The starting design was an antibody Fv directed at a nuclear transport factor 2 family protein from Weeksellaceae. How it sat on the target was uncertain, so its residues had no reliable contacts. All structures and binding effects described here were computed rather than measured.

Target sequence: MTEIDLTGIQKIVETATKFLEELKEFAPFGLIFKNGEWIDLATYDDSMDSDKMKSFLIETIVKDFEHETTKFGAVCVNATIKNVGDVIIIYNTSNGKDWYELVYKYEIRGNSVDIIMKNVKY

Starting design: VH: QVQLVQSGAEVKKPGSSVKVSCKASGYYFILFGMSWVRQAPGQGLEYLGYIDVLDDKTNYNDKFKGRVTITADKSTSTAYMELSSLRSEDTAVYYCARRWKQGGSLIIDVWGQGTMVTVSS VL: DVVMTQSPLSLPVTLGQPASISCRSSQSLLKSDGNNYLYWFQQRPGQSPRRLIYKATNRISGVPDRFSGSGSGTDFTLKISRVEAEDVGVYYCMQSVQKLLTFGQGTKLEIK

Modelled complex:
């Protein structure tokens, strides 16, 4: 895992945490590193459910990697996993072809969000 | 860093048109919307309308329909607001602001620096 | 159109004292998901507006905890528990139940 990959994962978790603190929820959103810049992705369409939003963002990132200037992409989703609880799932790639999954368990505690466990296996 | 950088101040004569630009950086421009809001001297904020960049769908405040056109150039990540048939009461600071949704929540989070448009004879 | 009405329009406050700003909408801002789509913005002199409160009660990250929002339906309040010099500016409420957003008239907060 490169320094760009680690930075990207840290940034997307921070963004997800901010959404959970401010909104108490979040829908799928993304992040890419392109031409030396970190670029946020989101969906605008109210008609998409979370699975469709996730798929749309992944396909957008895959297509963006065809431009050869993108070094990292990730899609973050909010989920609840049986016997684990509320989690942030980070689908990430460094090449647009090989995708990896990181699962972070979180809890909302008043006005803050705690990451309780990283790299949860389920 | 998300940034919205607007074009410079303009002085216009009544009856002419103005086109204000808003250059976006730090986010995936086509997946977000852009709002335009104005503020006349000593007055409050007034919403002009917005564009959803992905499908170019616009929505305009009826007060300005017929005079306001909002567009976006995906290749330059730049939104535009054009106001025609200018009048002295159109003198205001014009802001762009990023519009998007997170789940069901509407978000207006980043504002441009504002563009002063002065309409005088 | 949803009409947003703020009071007072001018609010002189002694430094360190509380301040309260009221916002009323012509239609309910409460949606079926249980959320009130009412926002508070602060505009300091010479600056662009910035977000303070999201969905009536949720403070934006970085906003001091002396700011709080309350209310539901058509009646909302922004409170500042202890006014500081940096709080000078104009405060706006805004609704997002409709695609076209509308703002209150603004409340100018001043230190007297």
């Amino acid at each position: 895992m490169t320094e760009i990959d680690l930075t990207g994962i840290q940034k997307i978790v921070e963004t997800a945490t901010k959404f959970l603190e401010e909104l108490k929820e979040f829908a799928p959103f993304g992040l890419i590193f392109k031409n030396g810049e970190w670029i946020d992705l989101a969906t605008y369409d109210d008609s998409m459910d979370s699975d469709k939003m996730k798929s749309f963002l992944i396909e957008t990132i895959v297509k963006d990697f065809e431009h050869e200037t993108t070094k990292f992409g990730a899609v973050c989703v909010n989920a609840t996993i049986k016997n684990v609880g509320d989690v942030i799932i980070i689908y990430n790639t460094s090449n647009g072809k090989d995708w990896y999954e990181l699962v972070y368990k979180y809890e909302i505690r008043g006005n803050s969000v705690d990451i309780i466990m990283k790299n949860v296996k389920y | 860093q998300v940034q919205l950088v607007q074009s410079g101040a303009e002085v216009k004569k009544p009856g002419s048109s103005v086109k204000v630009s808003c250059k976006a950086s730090g986010y995936y421009f086509i997946l977000f919307g852009m709002s335009w809001v104005r503020q006349a001297p000593g007055q409050g904020l007034e919403y002009l309308g917005y564009i959803d960049v992905l499908d170019d769908k616009t929505n305009y405040n009826d007060k300005f329909k017929g005079r306001v056109t909002i567009t976006a150039d995906k290749s330059t990540s730049t939104a535009y607001m054009e106001l025609s048939s200018l009048r002295s009461e159109d003198t205001a600071v014009y802001y762009c602001a990023r519009r998007w949704k997170q789940g069901g929540s509407l978000i207006i989070d980043v504002w441009g620096q504002g563009t002063m448009v002065t309409v005088s004879s | 159109d949803v009409v947003m009405t703020q009071s007072p329009l001018s609010l002189p406050v002694t430094l360190g004292q509380p301040a309260s700003i009221s916002c009323r909408s012509s239609q309910s801002l409460l949606k079926s998901d249980g959320n009130n789509y009412l926002y508070w913005f602060q505009q300091r002199p010479g600056q662009s507006p910035r977000r303070l409160i999201y969905k009536a009660t949720n403070r934006i990250s970085g906003v001091p905890d002396r700011f709080s929002g309350s209310g539901s339906g058509t009646d909302f309040t922004l409170k500042i528990s202890r006014v500081e010099a940096e709080d000078v500016g104009v405060y706006y409420c805004m609704q997002s139940v409709q695609k076209l957003l509308t703002f209150g008239q603004g409340t100018k907060l001043e230190i007297k």

Numbering runs sequentially along each chain. Each variant was compared with the parent sequence, the best design up to that point.

## Heavy-chain Lys101Asn

This change replaced a long, positive CDR-H3 side chain, whose partners were unknown, with a short neutral amide. Predicted affinity fell. The placement stayed uncertain, leaving no contacts to explain why, and lysine was kept.

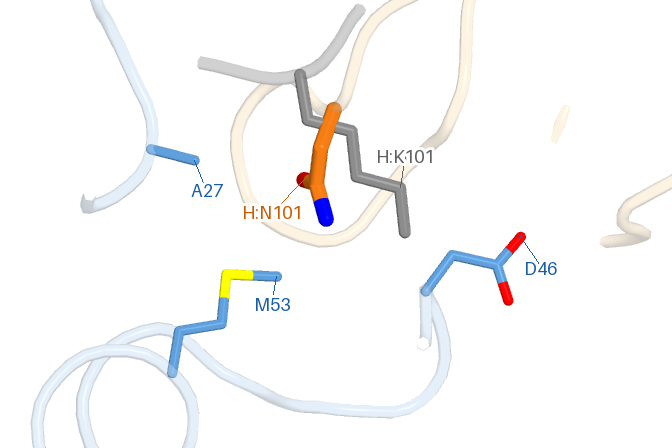
Heavy-chain Lys101Asn, with the old binder overlaid on the new pose, shows the old side chain in gray, the new in orange, and target Ala27, Asp46 and Met53 in blue. Throughout, dashed lines are the polar contacts of just the one model drawn; the text counts only contacts that most of the models share.

## Heavy-chain Asp52Asn/Lys101Asp

One change neutralized an acid in CDR-H2, and the other reversed a charge in CDR-H3. The pair was disfavored by the calculation and dropped. An aspartate at heavy-chain 101 may have suited this acidic target poorly, but its effect was not isolated.

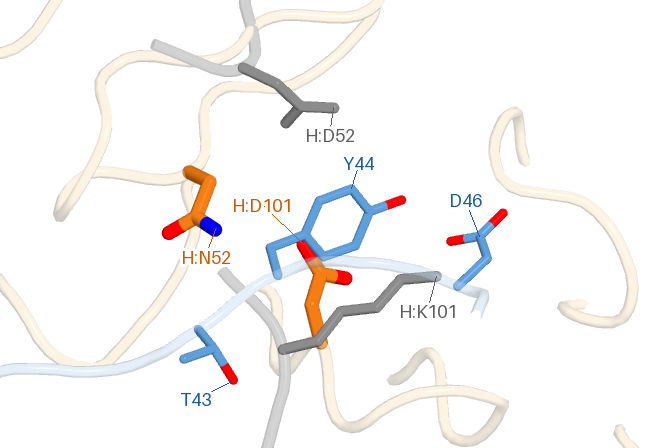
Heavy-chain Asp52Asn/Lys101Asp is shown with target Thr43, Tyr44 and Asp46.

## Heavy-chain Phe32Trp/light-chain Ile60Val

An aromatic side chain in CDR-H1 grew, while a hydrophobic one in CDR-L2 lost a carbon. Together they were expected to hurt binding. No dependable pose emerged, and neither was retained.

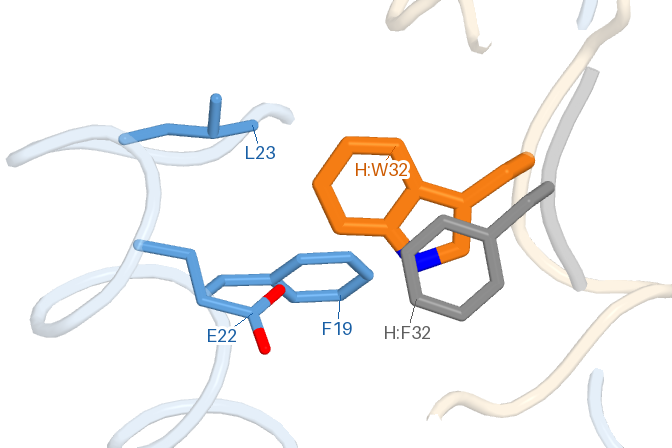
Heavy-chain Phe32Trp appears in an overlay with target Phe19, Glu22 and Leu23.

## Heavy-chain Lys101Asn/light-chain Ser61Asp

The CDR-H3 asparagine returned alongside a new acid in CDR-L2. The predicted effect was negative, and the parent sequence stood. Since the heavy-chain change had been disfavored alone, this revealed little about the light-chain aspartate.

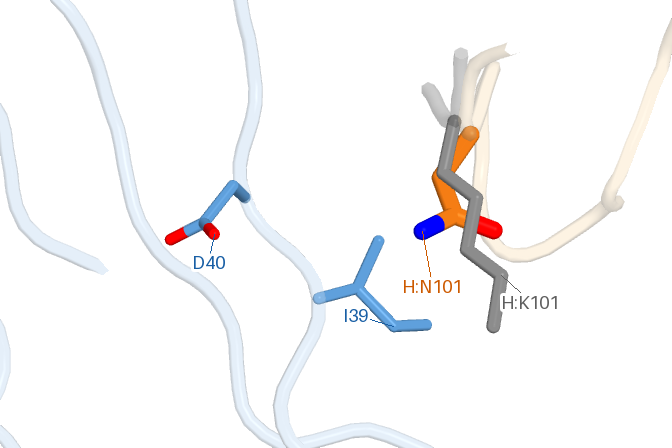
An overlay shows heavy-chain Lys101Asn with target Ile39 and Asp40.

## Heavy-chain Tyr28Met/light-chain Lys55His

CDR-H1 traded a ring and hydroxyl for a flexible thioether, and CDR-L2 traded a positive charge for a mostly neutral ring. This was predicted to destabilize the complex, so both were discarded. Lost aromatic packing or lost charge could have been responsible.

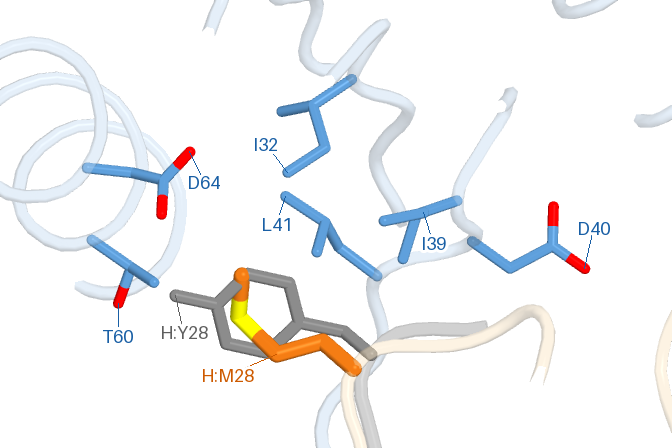
Heavy-chain Tyr28Met is drawn with target Ile32, Ile39, Asp40, Leu41, Thr60 and Asp64.

## Heavy-chain Asp52Asn/Lys101Tyr

Here the CDR-H2 amide was paired with an aromatic residue in CDR-H3. Predicted affinity fell, and the pair was set aside. Every variant lacking heavy-chain Lys101 had been disfavored, suggesting that its charge or reach mattered.

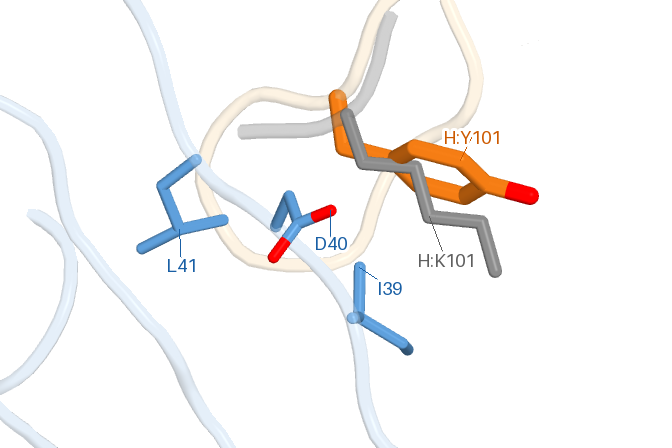
Heavy-chain Lys101Tyr appears in an overlay with target Ile39, Asp40 and Leu41.

## Heavy-chain Gln102His

A flexible CDR-H3 amide became a stiffer ring that could still form hydrogen bonds. The calculation disfavored it, and glutamine stayed. Polarity alone was apparently insufficient, though the contacts remained unresolved.

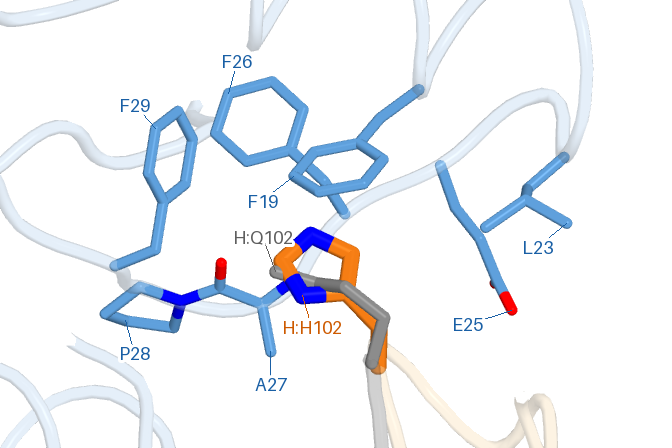
Heavy-chain Gln102His is shown with target Phe19, Leu23 and Glu25 through Phe29.

## Heavy-chain Tyr27Lys/light-chain Ile60Arg

Positive side chains replaced an aromatic residue in CDR-H1 and an aliphatic one in CDR-L2. The combination was expected to hurt and was not kept. Adding positive charge did not seem to be enough, even against an acidic target.

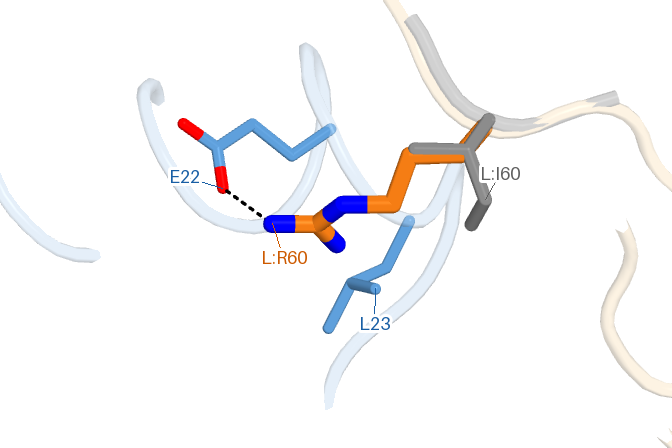
An overlay shows light-chain Ile60Arg with target Glu22 and Leu23.

## Heavy-chain Gln102Trp

The CDR-H3 glutamine gave way to a large indole with much more nonpolar surface. The predicted effect was negative, leaving the parent sequence unchanged. Loss of the amide was a possible cause, as with histidine.

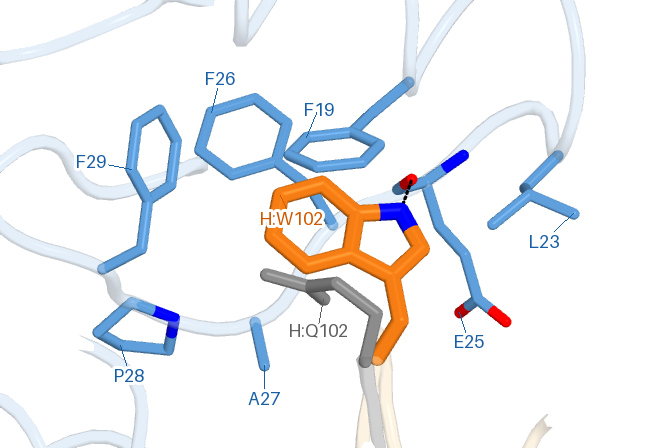
Heavy-chain Gln102Trp is drawn with target Phe19, Leu23 and Glu25 through Phe29.

## Heavy-chain Leu54Ile

This CDR-H2 change preserved size and hydrophobicity while moving the branch point toward the backbone. Predicted affinity fell, so leucine remained. Shape may have mattered, but the model was too uncertain to show how.

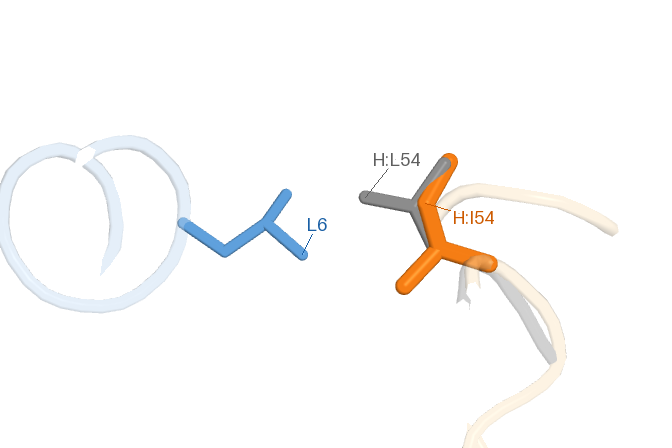
Heavy-chain Leu54Ile appears in an overlay with target Leu6.

## Heavy-chain Gly103Tyr/Ile107Met

Within CDR-H3, glycine became a bulky aromatic residue and a branched side chain became linear. The variant was predicted to destabilize the complex and was dropped. An altered loop shape was conceivable, with no trustworthy pose to confirm it.

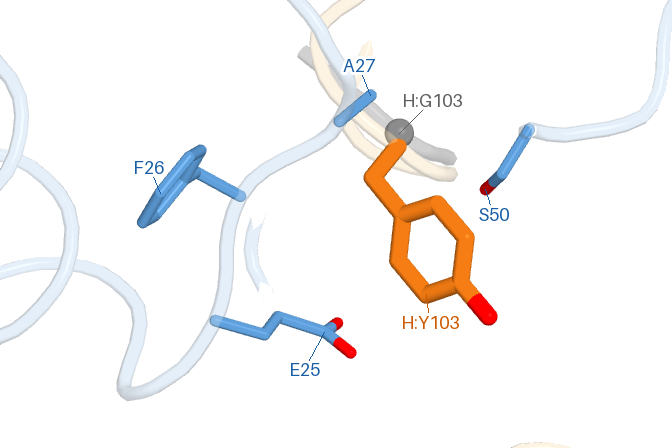
Heavy-chain Gly103Tyr is shown with target Glu25, Phe26, Ala27 and Ser50.

## Heavy-chain Gln102Val

A small, branched hydrophobic residue took the place of the CDR-H3 glutamine. It was disfavored by the calculation, and glutamine was retained. Smaller, larger and polar replacements had all fared worse, pointing to a preference for an amide on a flexible stem.

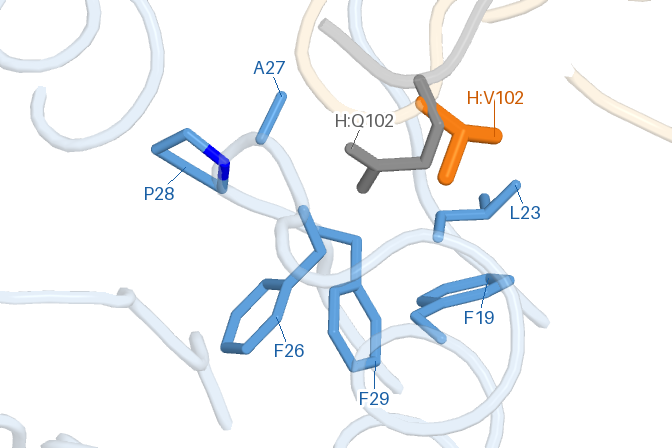
Heavy-chain Gln102Val is drawn with target Phe19, Leu23 and Phe26 through Phe29.

## Heavy-chain Asp52Asn/Trp100Phe

Neutralization of the CDR-H2 acid came with a smaller aromatic ring in CDR-H3. Neither old residue had established partners. Predicted affinity rose, and this variant became the parent sequence.

The antibody now had a defined pose, with heavy-chain Asn52 against target Tyr44 and heavy-chain Phe100 against target Phe19. Removing an acid may have eased repulsion from the acidic loop around target Tyr44, or the smaller ring may have fitted better. Neither change was tested alone, and the earlier variants with heavy-chain Asn52 had also lost the CDR-H3 lysine.

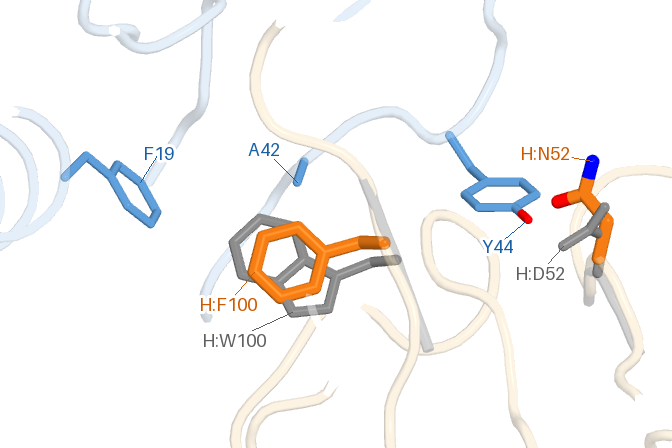
Heavy-chain Asp52Asn/Trp100Phe is shown with target Phe19, Ala42 and Tyr44.

## Heavy-chain Ile30Ala

This change trimmed a CDR-H1 isoleucine that made no persistent contact with the target. It was expected to help and was carried forward.

Alanine had no lasting partner either, and elsewhere heavy-chain Arg98 lost its salt bridge to target Asp40. The contacts did not explain the gain, which may have come indirectly through loop shape.

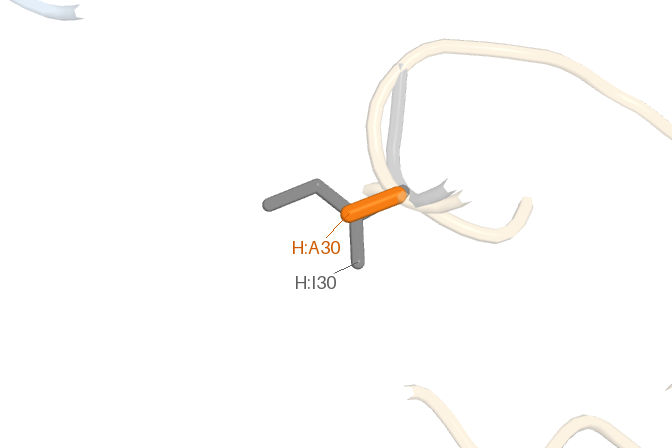
Heavy-chain Ile30Ala is shown with no target residue near enough to draw.

## Heavy-chain Ser105Asp

An acid replaced the CDR-H3 serine that rested against target Leu23 and hydrogen-bonded to target Glu25. Predicted affinity fell sharply, and serine was kept.

The antibody could no longer be placed reliably. The aspartate side chain probably removed a hydrogen-bond donor while bringing a negative charge up against the target's glutamate.

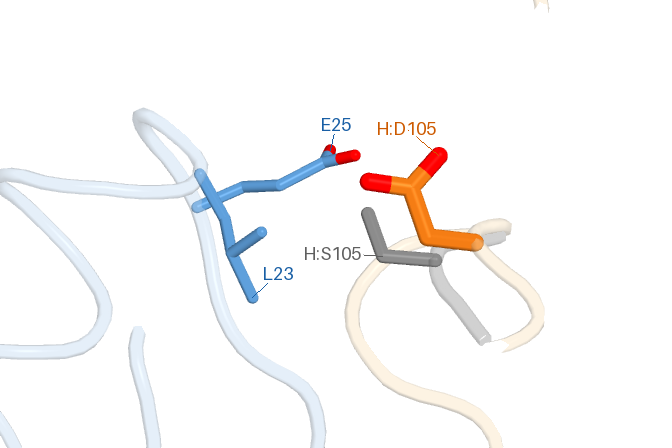
Heavy-chain Ser105Asp is drawn with target Leu23 and Glu25.

## Heavy-chain Leu54Trp/light-chain Arg59Gln

The CDR-H2 leucine had lain against target Phe56, while the CDR-L2 arginine only grazed target Glu22 and Asn111. Replacing both had a negative predicted effect, and the parent sequence stood.

The tryptophan reached target Tyr44 as well as Phe56, and the glutamine just brushed target Glu22. The broader contact may have come with crowding, or the lost positive charge may have mattered near an acid. The two effects could not be separated.

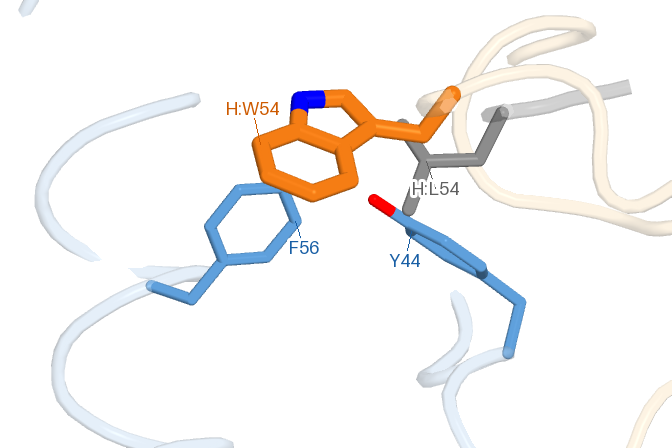
Heavy-chain Leu54Trp is shown with target Tyr44 and Phe56.

## Heavy-chain Tyr50Phe/Asp55Lys

In CDR-H2, a tyrosine touching target Tyr44 lost its hydroxyl, and an aspartate without a consistent partner became positive. The pair was predicted to stabilize the complex and was kept.

Heavy-chain Phe50 preserved the ring contact, while heavy-chain Lys55 lay against target Asp45 and formed a salt bridge with it. Heavy-chain Leu31 also gained a backbone-to-backbone hydrogen bond with target Tyr44. Better charge matching was a plausible reason, although neither change was isolated.

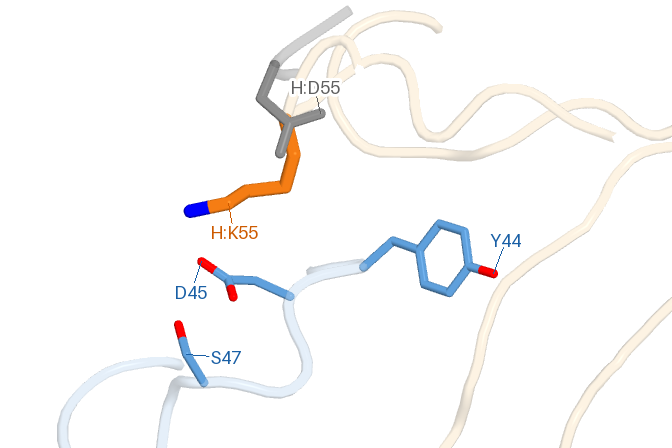
Heavy-chain Asp55Lys is drawn with target Tyr44, Asp45 and Ser47.

## The resulting design and the target's preferences

The best design carried heavy-chain Ile30Ala/Tyr50Phe/Asp52Asn/Asp55Lys/Trp100Phe and the original light chain. The calculation strongly favored it over the start and modelled its interface with confidence.

Final design: VH: QVQLVQSGAEVKKPGSSVKVSCKASGYYFALFGMSWVRQAPGQGLEYLGFINVLKDKTNYNDKFKGRVTITADKSTSTAYMELSSLRSEDTAVYYCARRFKQGGSLIIDVWGQGTMVTVSS VL: DVVMTQSPLSLPVTLGQPASISCRSSQSLLKSDGNNYLYWFQQRPGQSPRRLIYKATNRISGVPDRFSGSGSGTDFTLKISRVEAEDVGVYYCMQSVQKLLTFGQGTKLEIK

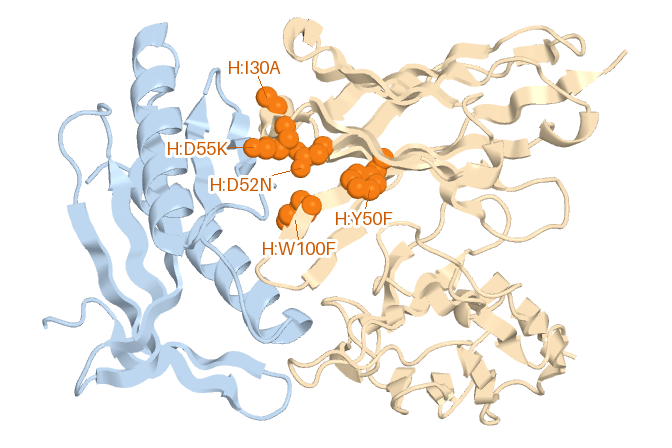
The final complex shows the target in pale blue, the binder in pale orange, and side chains differing from the start as orange spheres.

Around target Tyr44, the predictions favored aromatic packing bordered by neutral or positive groups. Heavy-chain Phe50 and Phe100 both met that residue in the final model, and heavy-chain Asn52 and Arg99 hydrogen-bonded to it. Heavy-chain Lys55 and Lys101 paired with target Asp45 and Asp46, respectively.

Along the target strand at Ile39 to Leu41, the favored design combined backbone hydrogen bonds from heavy-chain Gly26 and Tyr28 with packing by heavy-chain Tyr27, Tyr28, Leu31 and Phe32. Heavy-chain Leu31 and Leu54 covered target Phe56 nearby.

Near target Phe19 and Leu23, the predictions favored hydrophobic heavy-chain Ile107 beside well-placed donors: heavy-chain Gln102 bonded to the backbone of target Ala27, and heavy-chain Ser105 to target Glu25. Light-chain Arg51 and Lys55 supplied positive partners for target Glu22 and Glu25, respectively.

The predictions argued most strongly against an acid at heavy-chain 105. They also disfavored every variant that replaced heavy-chain Leu54, Lys101 or Gln102. Overall, they favored keeping those side chains and placing positive charge where it could reach a specific target acid.